The target is an M15 family metallopeptidase from Actinomycetes, possibly just one domain of it: MTVTHLDFTGTPRTGRLVVRDDVAQAVADVFRDLYAQRFPVERIEPVEAYGGSDDASMAANNTSAFNCRATTGGTGFSEHSYGTAIDLDPVQNPYVRGTTVLPEAGRAHLERTPAPGRVLAGDPVVEAFAARGFSWGGTWRTLKDYQHFSLSGG

The starting design is a 94-residue minibinder: REVSDEEYERVAREAIREHGGERLANGEYDEDTRALLEGMRKVRIDKDTPFDEMMFEVIDLMGVTSFDEIGRLARRFGPILRRFYEELKALIAQ

Modelled complex:
């Protein structure tokens, strides 16, 4: 799917996300809200542009989608149950566990105070995702994944 | 209600058997599946724990530190971890 976003200079860009059909409208609505908020998103490119490397994608501050595949037809799980996740501005919103910070450039963003592209508790970004059933990894207890928004429910 | 260590073990083994039963020629699970079981034994959740939180904790307990490996394991073991999560949530709700 195609999305419109503002980059960190305030320039409109067209990006691409690969998501399942059954979540595409919810994702479109989220990115429409983020654009209206003027929330900066550096780039939105398929991971194939990075040779399929999530490490390379996140180091480039790429916003991307993760989709879980059904593994067997008889498991009792639907593709929706395995969820879609969006990883938003990974440099400003690092994965943090103990002393591990991914991507490494995210070390400049460990202090969770307001700045362009940082996702904070209670922000309109978090509310936009929550309105479409996505939960935020910034509330996790044993590790923090500030970039991570997952449609996995409880 | 609290879910016992024995219940975690049972639910973990059932989820692996039902969804991930890739066995080596000698009948044993491969190294990644055995590491998954160890992580599933250690993780603890409550009624408010979202699935992805539990999944990333289990994968972290498997000892990986790159997004490429996190993504690979999440794609491979996502169905097993979903089954494990759903059963634990059902037990918690009793």

The binder meets the site mainly through its third and fourth helices. Helix 3 lies along the target's W140, H148, S150 and R97, with R141 and T142 in a neighboring loop. Helix 4 runs from the target's acidic D54 and D55, past M58, Y95 and L102, toward F66 and F77. All structures here are computed, and each mutation's effect is inferred from the predicted interface, not measured.

We begin with E57D in helix 3, where the binder's glutamate packs against and hydrogen-bonds to target T142. After this mutation, the binder is predicted to match the starting design in affinity. The shorter aspartate keeps both contacts and adds a salt bridge to target R97, apparently to no net benefit. E57 stays.

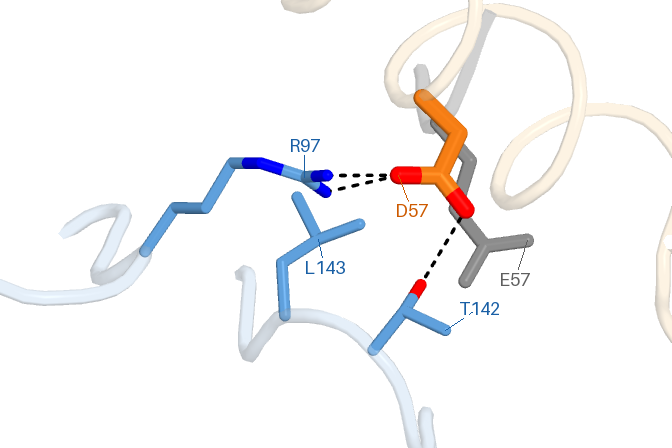
E57D beside target R97, T142 and L143, with the old side chain gray, the new one orange and target residues blue. Here and below, any dashes link polar atoms that lie close in one sampled model; the description keeps to bonds found in a majority of the models.

The next mutant pairs V11A, in helix 1 and without steady target contact, with G78F, where the helix 4 glycine only grazes target C68. The predicted verdict on binding is strongly favorable. F78 rests against target C68, A70 and G83, while binder A74 and P79 gain packing on target F66 and A70. A11 makes no steady contact, so the ring filling vacant space is the likelier cause, though it is not tested alone. This becomes the working design.

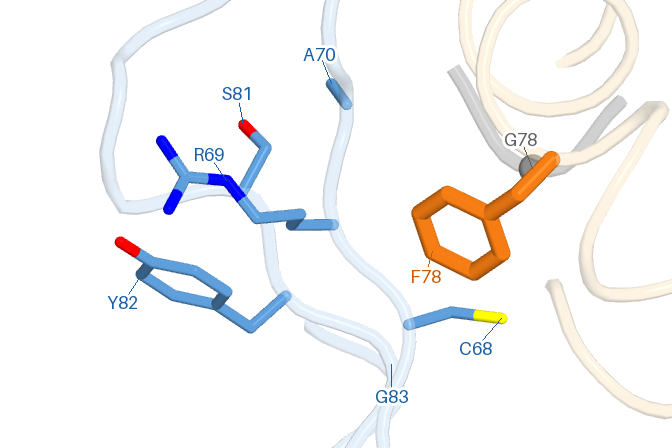
G78F with target C68, A70, Y82 and G83.

Now take D52N with G71T. Binder D52 packs on target W140 and H148 and hydrogen-bonds to H148 and S150; G71 hardly reaches target D54 and F66. If the binder takes both mutations, its complex is expected to form less readily. T71 gains a hydrogen bond to D54, but N52 loses the one to S150. The neutral amide may suit this polar pocket less than a carboxylate, although either mutation could be responsible. Neither is kept.

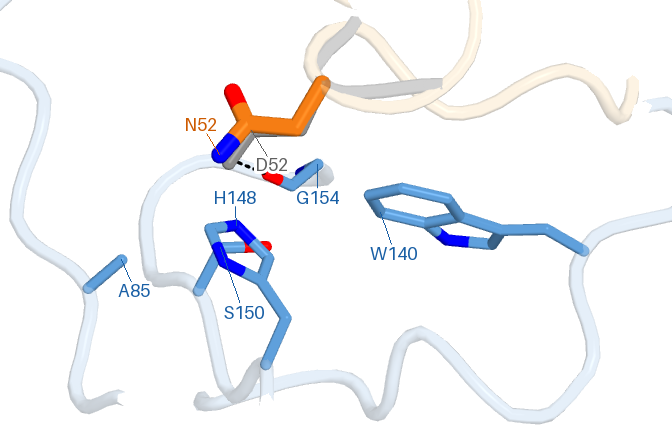
D52N with target W140, H148 and S150.

D68E and A74M both fall in helix 4. Binder D68 hydrogen-bonds to target S53 and the backbone of D54 and D55, and A74 packs on target F66. The pair seems to diminish predicted affinity and is dropped. M74 still meets F66, while E68 loses the side-chain bond to the D55 backbone. The extra carbon may misplace the carboxylate, though the methionine could also contribute.

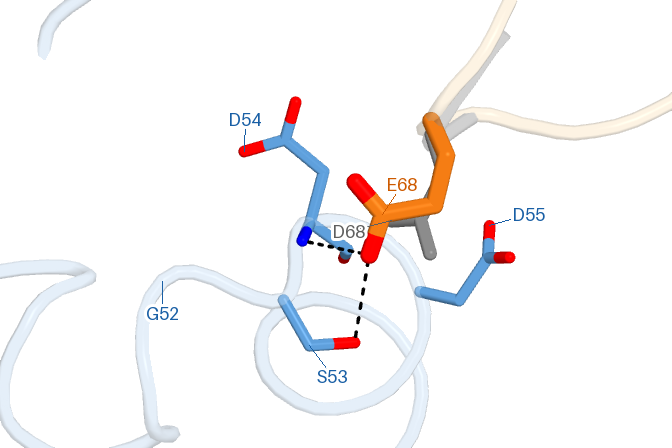
D68E with target S53, D54 and D55.

Next come E53D and R75N. Binder E53 packs on target W140 and hydrogen-bonds to T142 and the backbone of R141 and T142. Binder R75 forms a salt bridge with target D54 and packs on F66 and C68. My read of the prediction is a large loss in affinity. D53 pairs with R141 but lets go of T142, binder D46 and T49 lose their polar links to R141, and N75 retains only F66. Shortening both side chains plausibly weakens two separate anchors, so we keep the originals.

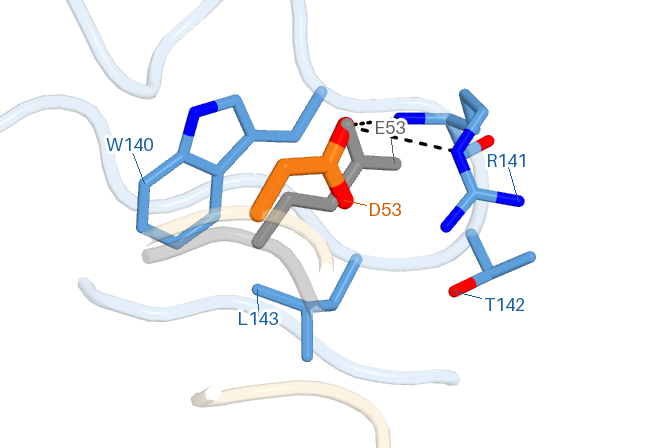
E53D with target W140, R141 and T142.

E53Q with R75K revisits the same glutamate on the target's R141 loop and the same arginine at target D54. After these mutations, the binder shows a steep drop in computed affinity, and both are discarded. Q53 keeps only its packing on W140, and K75 only that on F66. These conservative substitutions miss the polar contacts, suggesting that similar size or charge is not enough, though their separate costs are unknown.

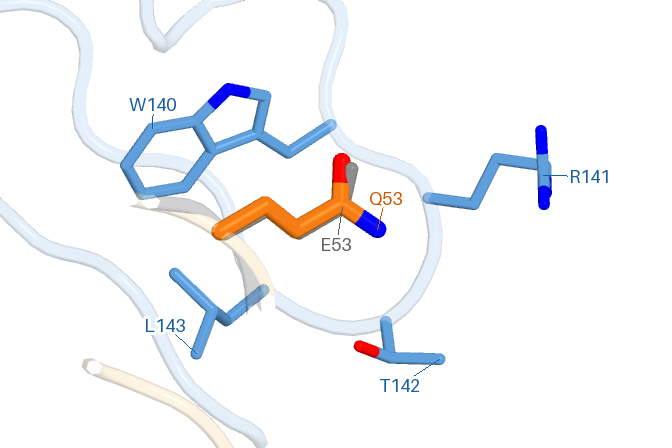
E53Q with target W140, R141 and T142.

Consider D60F with F67M. Binder D60, in helix 3, forms a salt bridge with target R97; F67, in helix 4, packs on target D54, D55, M58, Y95 and L102. Here the modelled verdict is favorable, and both enter the working design. F60 trades the salt bridge for packing on R97, M67 keeps all of that packing except D55, and binder E57 leaves target T142. An aromatic face can suit arginine, and flexible methionine may fit its pocket more easily, but the credit cannot be divided.

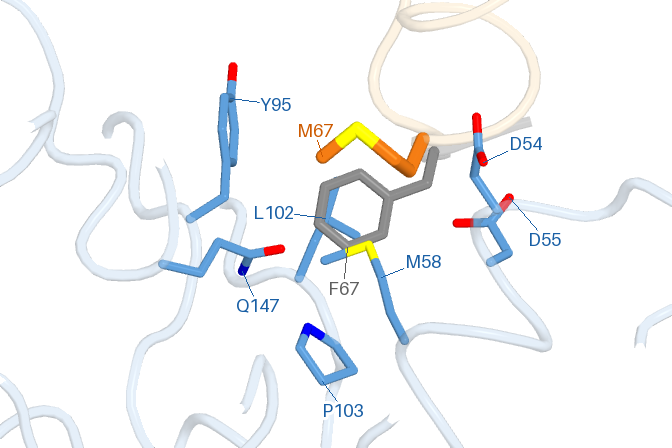
F67M with target D54, D55, M58, Y95 and L102.

G71K alone changes the binder glycine that just brushes target D54 and F66. With this mutation, the complex is predicted to form more readily. The lysine packs against both and makes salt bridges to target D54 and D87. It probably helps by bringing a positive charge into an acidic patch that glycine leaves unanswered. K71 joins the working design.

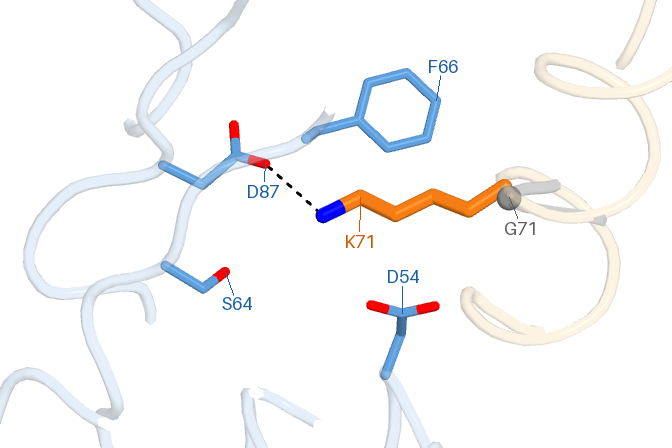
G71K with target D54, F66 and D87.

F60Y adds a hydroxyl to the binder ring lying on target R97. It seems to leave predicted affinity intact. Tyrosine packs on R97 too and gains no hydrogen bond, so the hydroxyl appears to add little. F60 remains.

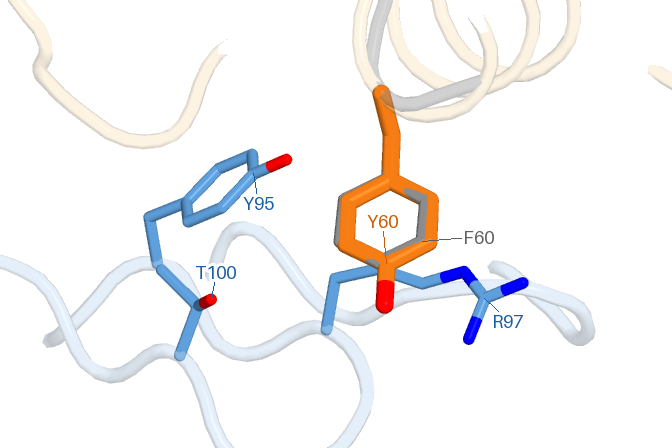
F60Y with target Y95, R97 and T100.

E53Y replaces the binder glutamate that holds the backbone of target R141 and T142. My read is a probable loss in modelled affinity. Tyrosine packs on target W140 and L143 and still bonds to T142, but the backbone bonds disappear, as do the links from binder D46 and T49 to R141. Extra packing evidently cannot replace this polar network, and E53 is retained.

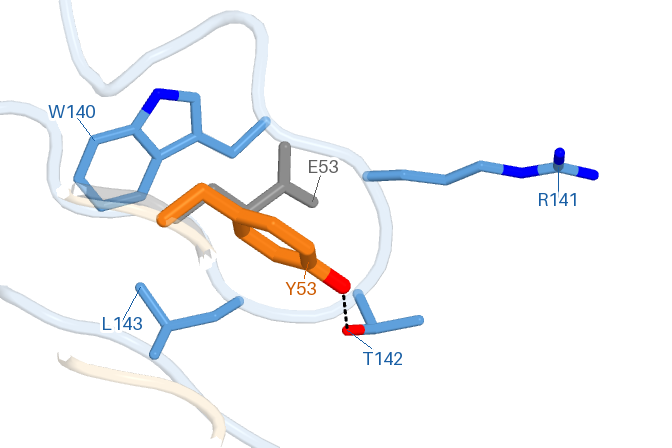
E53Y with target W140, R141, T142 and L143.

K71M comes with R82N. Binder K71 pairs with target D54 and D87, and R82, further along helix 4, hydrogen-bonds to the backbone of target S152. After both mutations, predicted affinity falls below that of the working design, which stands. M71 preserves the packing without the salt bridges, and N82 merely skims target S81. This fits a need for charge at 71, although the lost S152 bond may matter too.

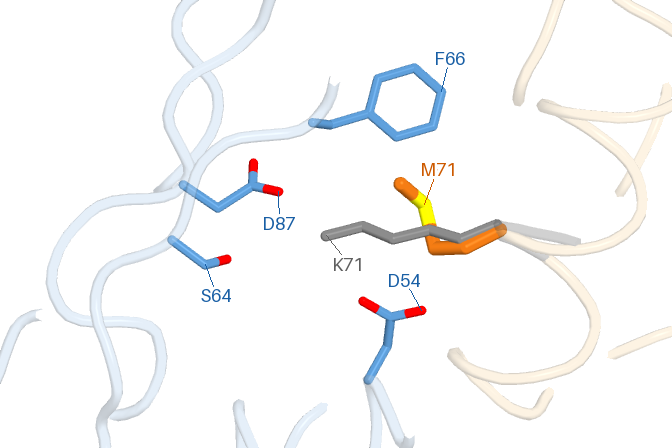
K71M with target D54, F66 and D87.

R75P alters the binder arginine that pairs with target D54 and lies on F66. The computed verdict is strongly unfavorable, so R75 stays. Proline still touches F66 but cannot form the salt bridge. It also lacks the backbone NH that a helix relies on, so strain in helix 4 may add to the cost.

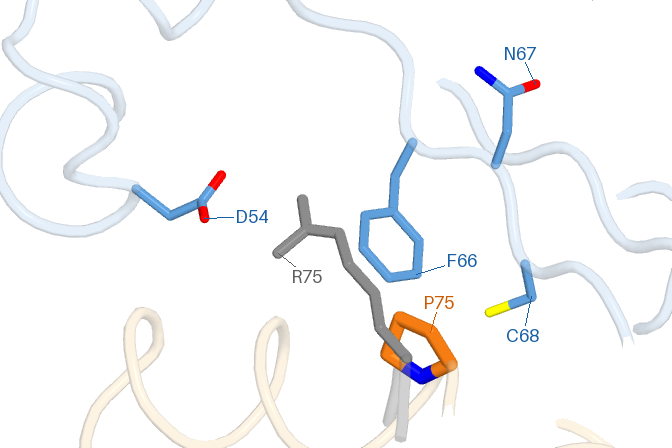
R75P with target D54, F66 and C68.

In D52L, the outgoing binder aspartate hydrogen-bonds to target H148, S150 and S152 and packs on W140. If the binder undergoes this mutation, the complex is expected to form less readily, and it is set aside. Leucine touches only W140, while binder F51 and F56 lose target S152 and H148. As with asparagine earlier, fewer hydrogen bonds accompany a poorer result, suggesting that this pocket needs good acceptors.

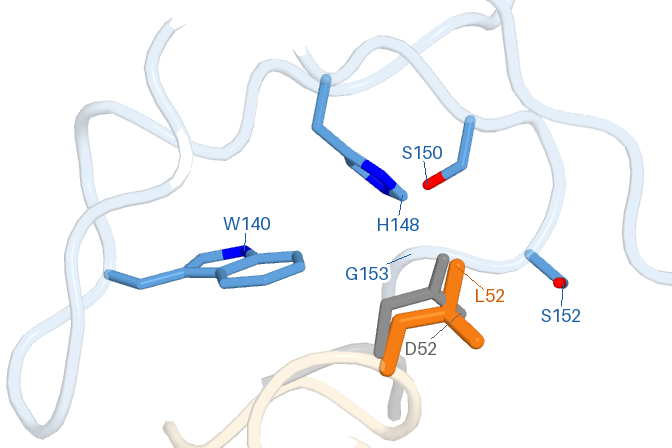
D52L with target W140, H148, S150 and S152.

P79F and R83Q change two helix 4 residues, a proline on target A70 and an arginine with no steady contact. Together they seem to leave computed affinity about where it was. F79 extends the packing to target T71, and Q83 remains unengaged. This edge of the site may offer little reward for bulk, and neither mutation is adopted.

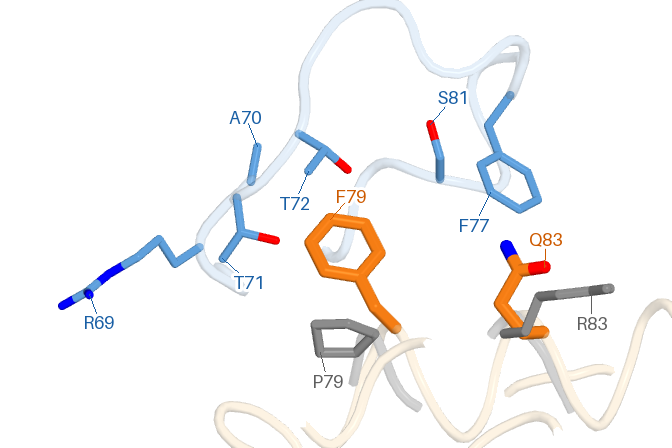
P79F and R83Q with target A70, T71 and F77.

R83H with Y85R changes that same free arginine and a binder tyrosine that only grazes target G154. I read the prediction as no real difference. H83 finds no lasting partner, and R85 hydrogen-bonds to the G154 backbone. A bond to the target's last, probably mobile residue may be worth little. The working design is unchanged.

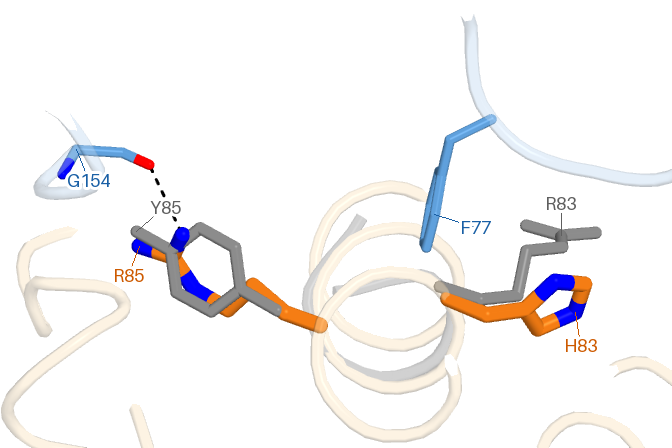
Y85R and R83H with target F77 and G154.

F60L and I70V trim the binder residues that pack on target R97 and Y95, respectively. After these mutations, the binder is predicted to lose a great deal of affinity, and we keep neither. L60 touches both R97 and Y95, but V70 has no steady contact. Losing the ring on R97, the isoleucine's reach to Y95, or both could explain the drop.

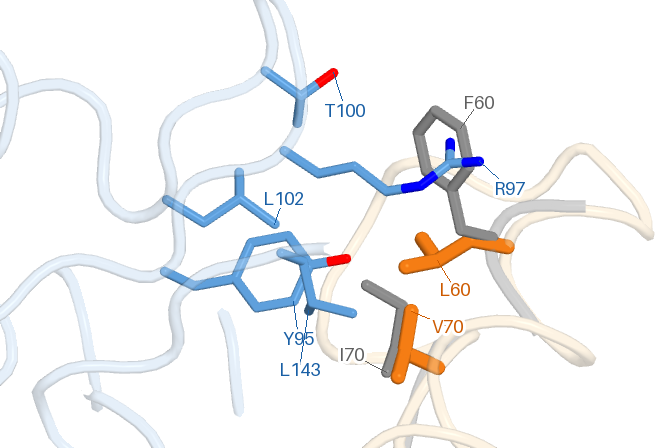
F60L and I70V with target Y95, R97 and L102.

S66F and A74R change a binder loop serine that lightly touches target D55 and L102, and the alanine on target F66. The predicted verdict is neutral, so neither is carried forward. Both new residues keep the old contacts. Elsewhere, binder F56 gains target Y95 as M67 loses it, and R75 loses its salt bridge to target D54. These shifts may offset other gains, but the contacts do not clearly explain the result.

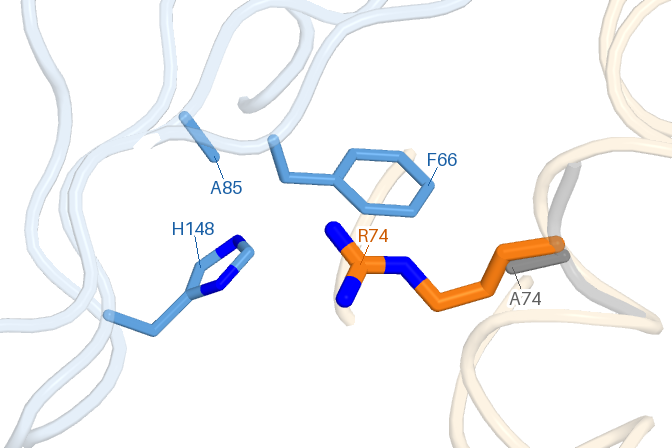
A74R with target F66, A85 and H148.

The best design carries V11A, D60F, F67M, G71K and G78F, and has a confidently modelled interface that is predicted to be far better than the starting one: REVSDEEYERAAREAIREHGGERLANGEYDEDTRALLEGMRKVRIDKDTPFDEMMFEVIFLMGVTSMDEIKRLARRFFPILRRFYEELKALIAQ

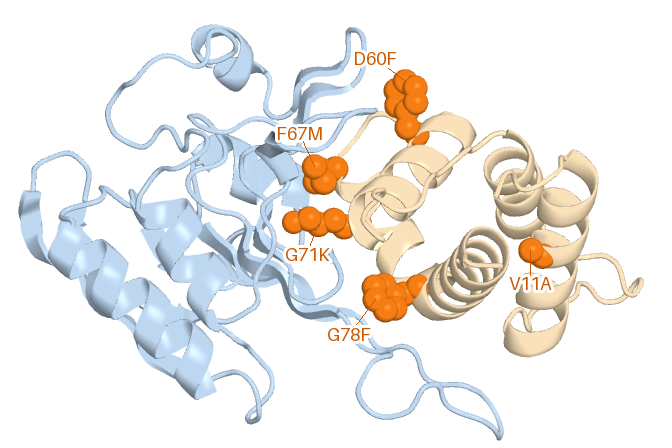
The final complex, with the target pale blue, the binder pale orange and side chains that differ from the start as orange spheres.

The predictions favor a binder with well-placed acids on helix 3: aspartate at 52 for target H148, S150 and S152, and glutamate at 53 for the R141 and T142 backbone. On helix 4 they favor K71 facing target D54 and D87, and R75 beside D54 and F66, though the arginine's salt bridge may not be its whole value.

With less certainty, because these were changed in pairs, they favor F78 against target C68 and G83, an aromatic residue at 60 on R97, M67 and I70 around Y95, D68 at the D54 and D55 backbone, and R82 at S152. Binder positions 57, 66, 79, 83 and 85 appear tolerant of the substitutions tried. The predictions argue against trading hydrogen bonds for hydrophobic bulk at 52 or 53, placing proline at 75, and trimming 60 and 70 together.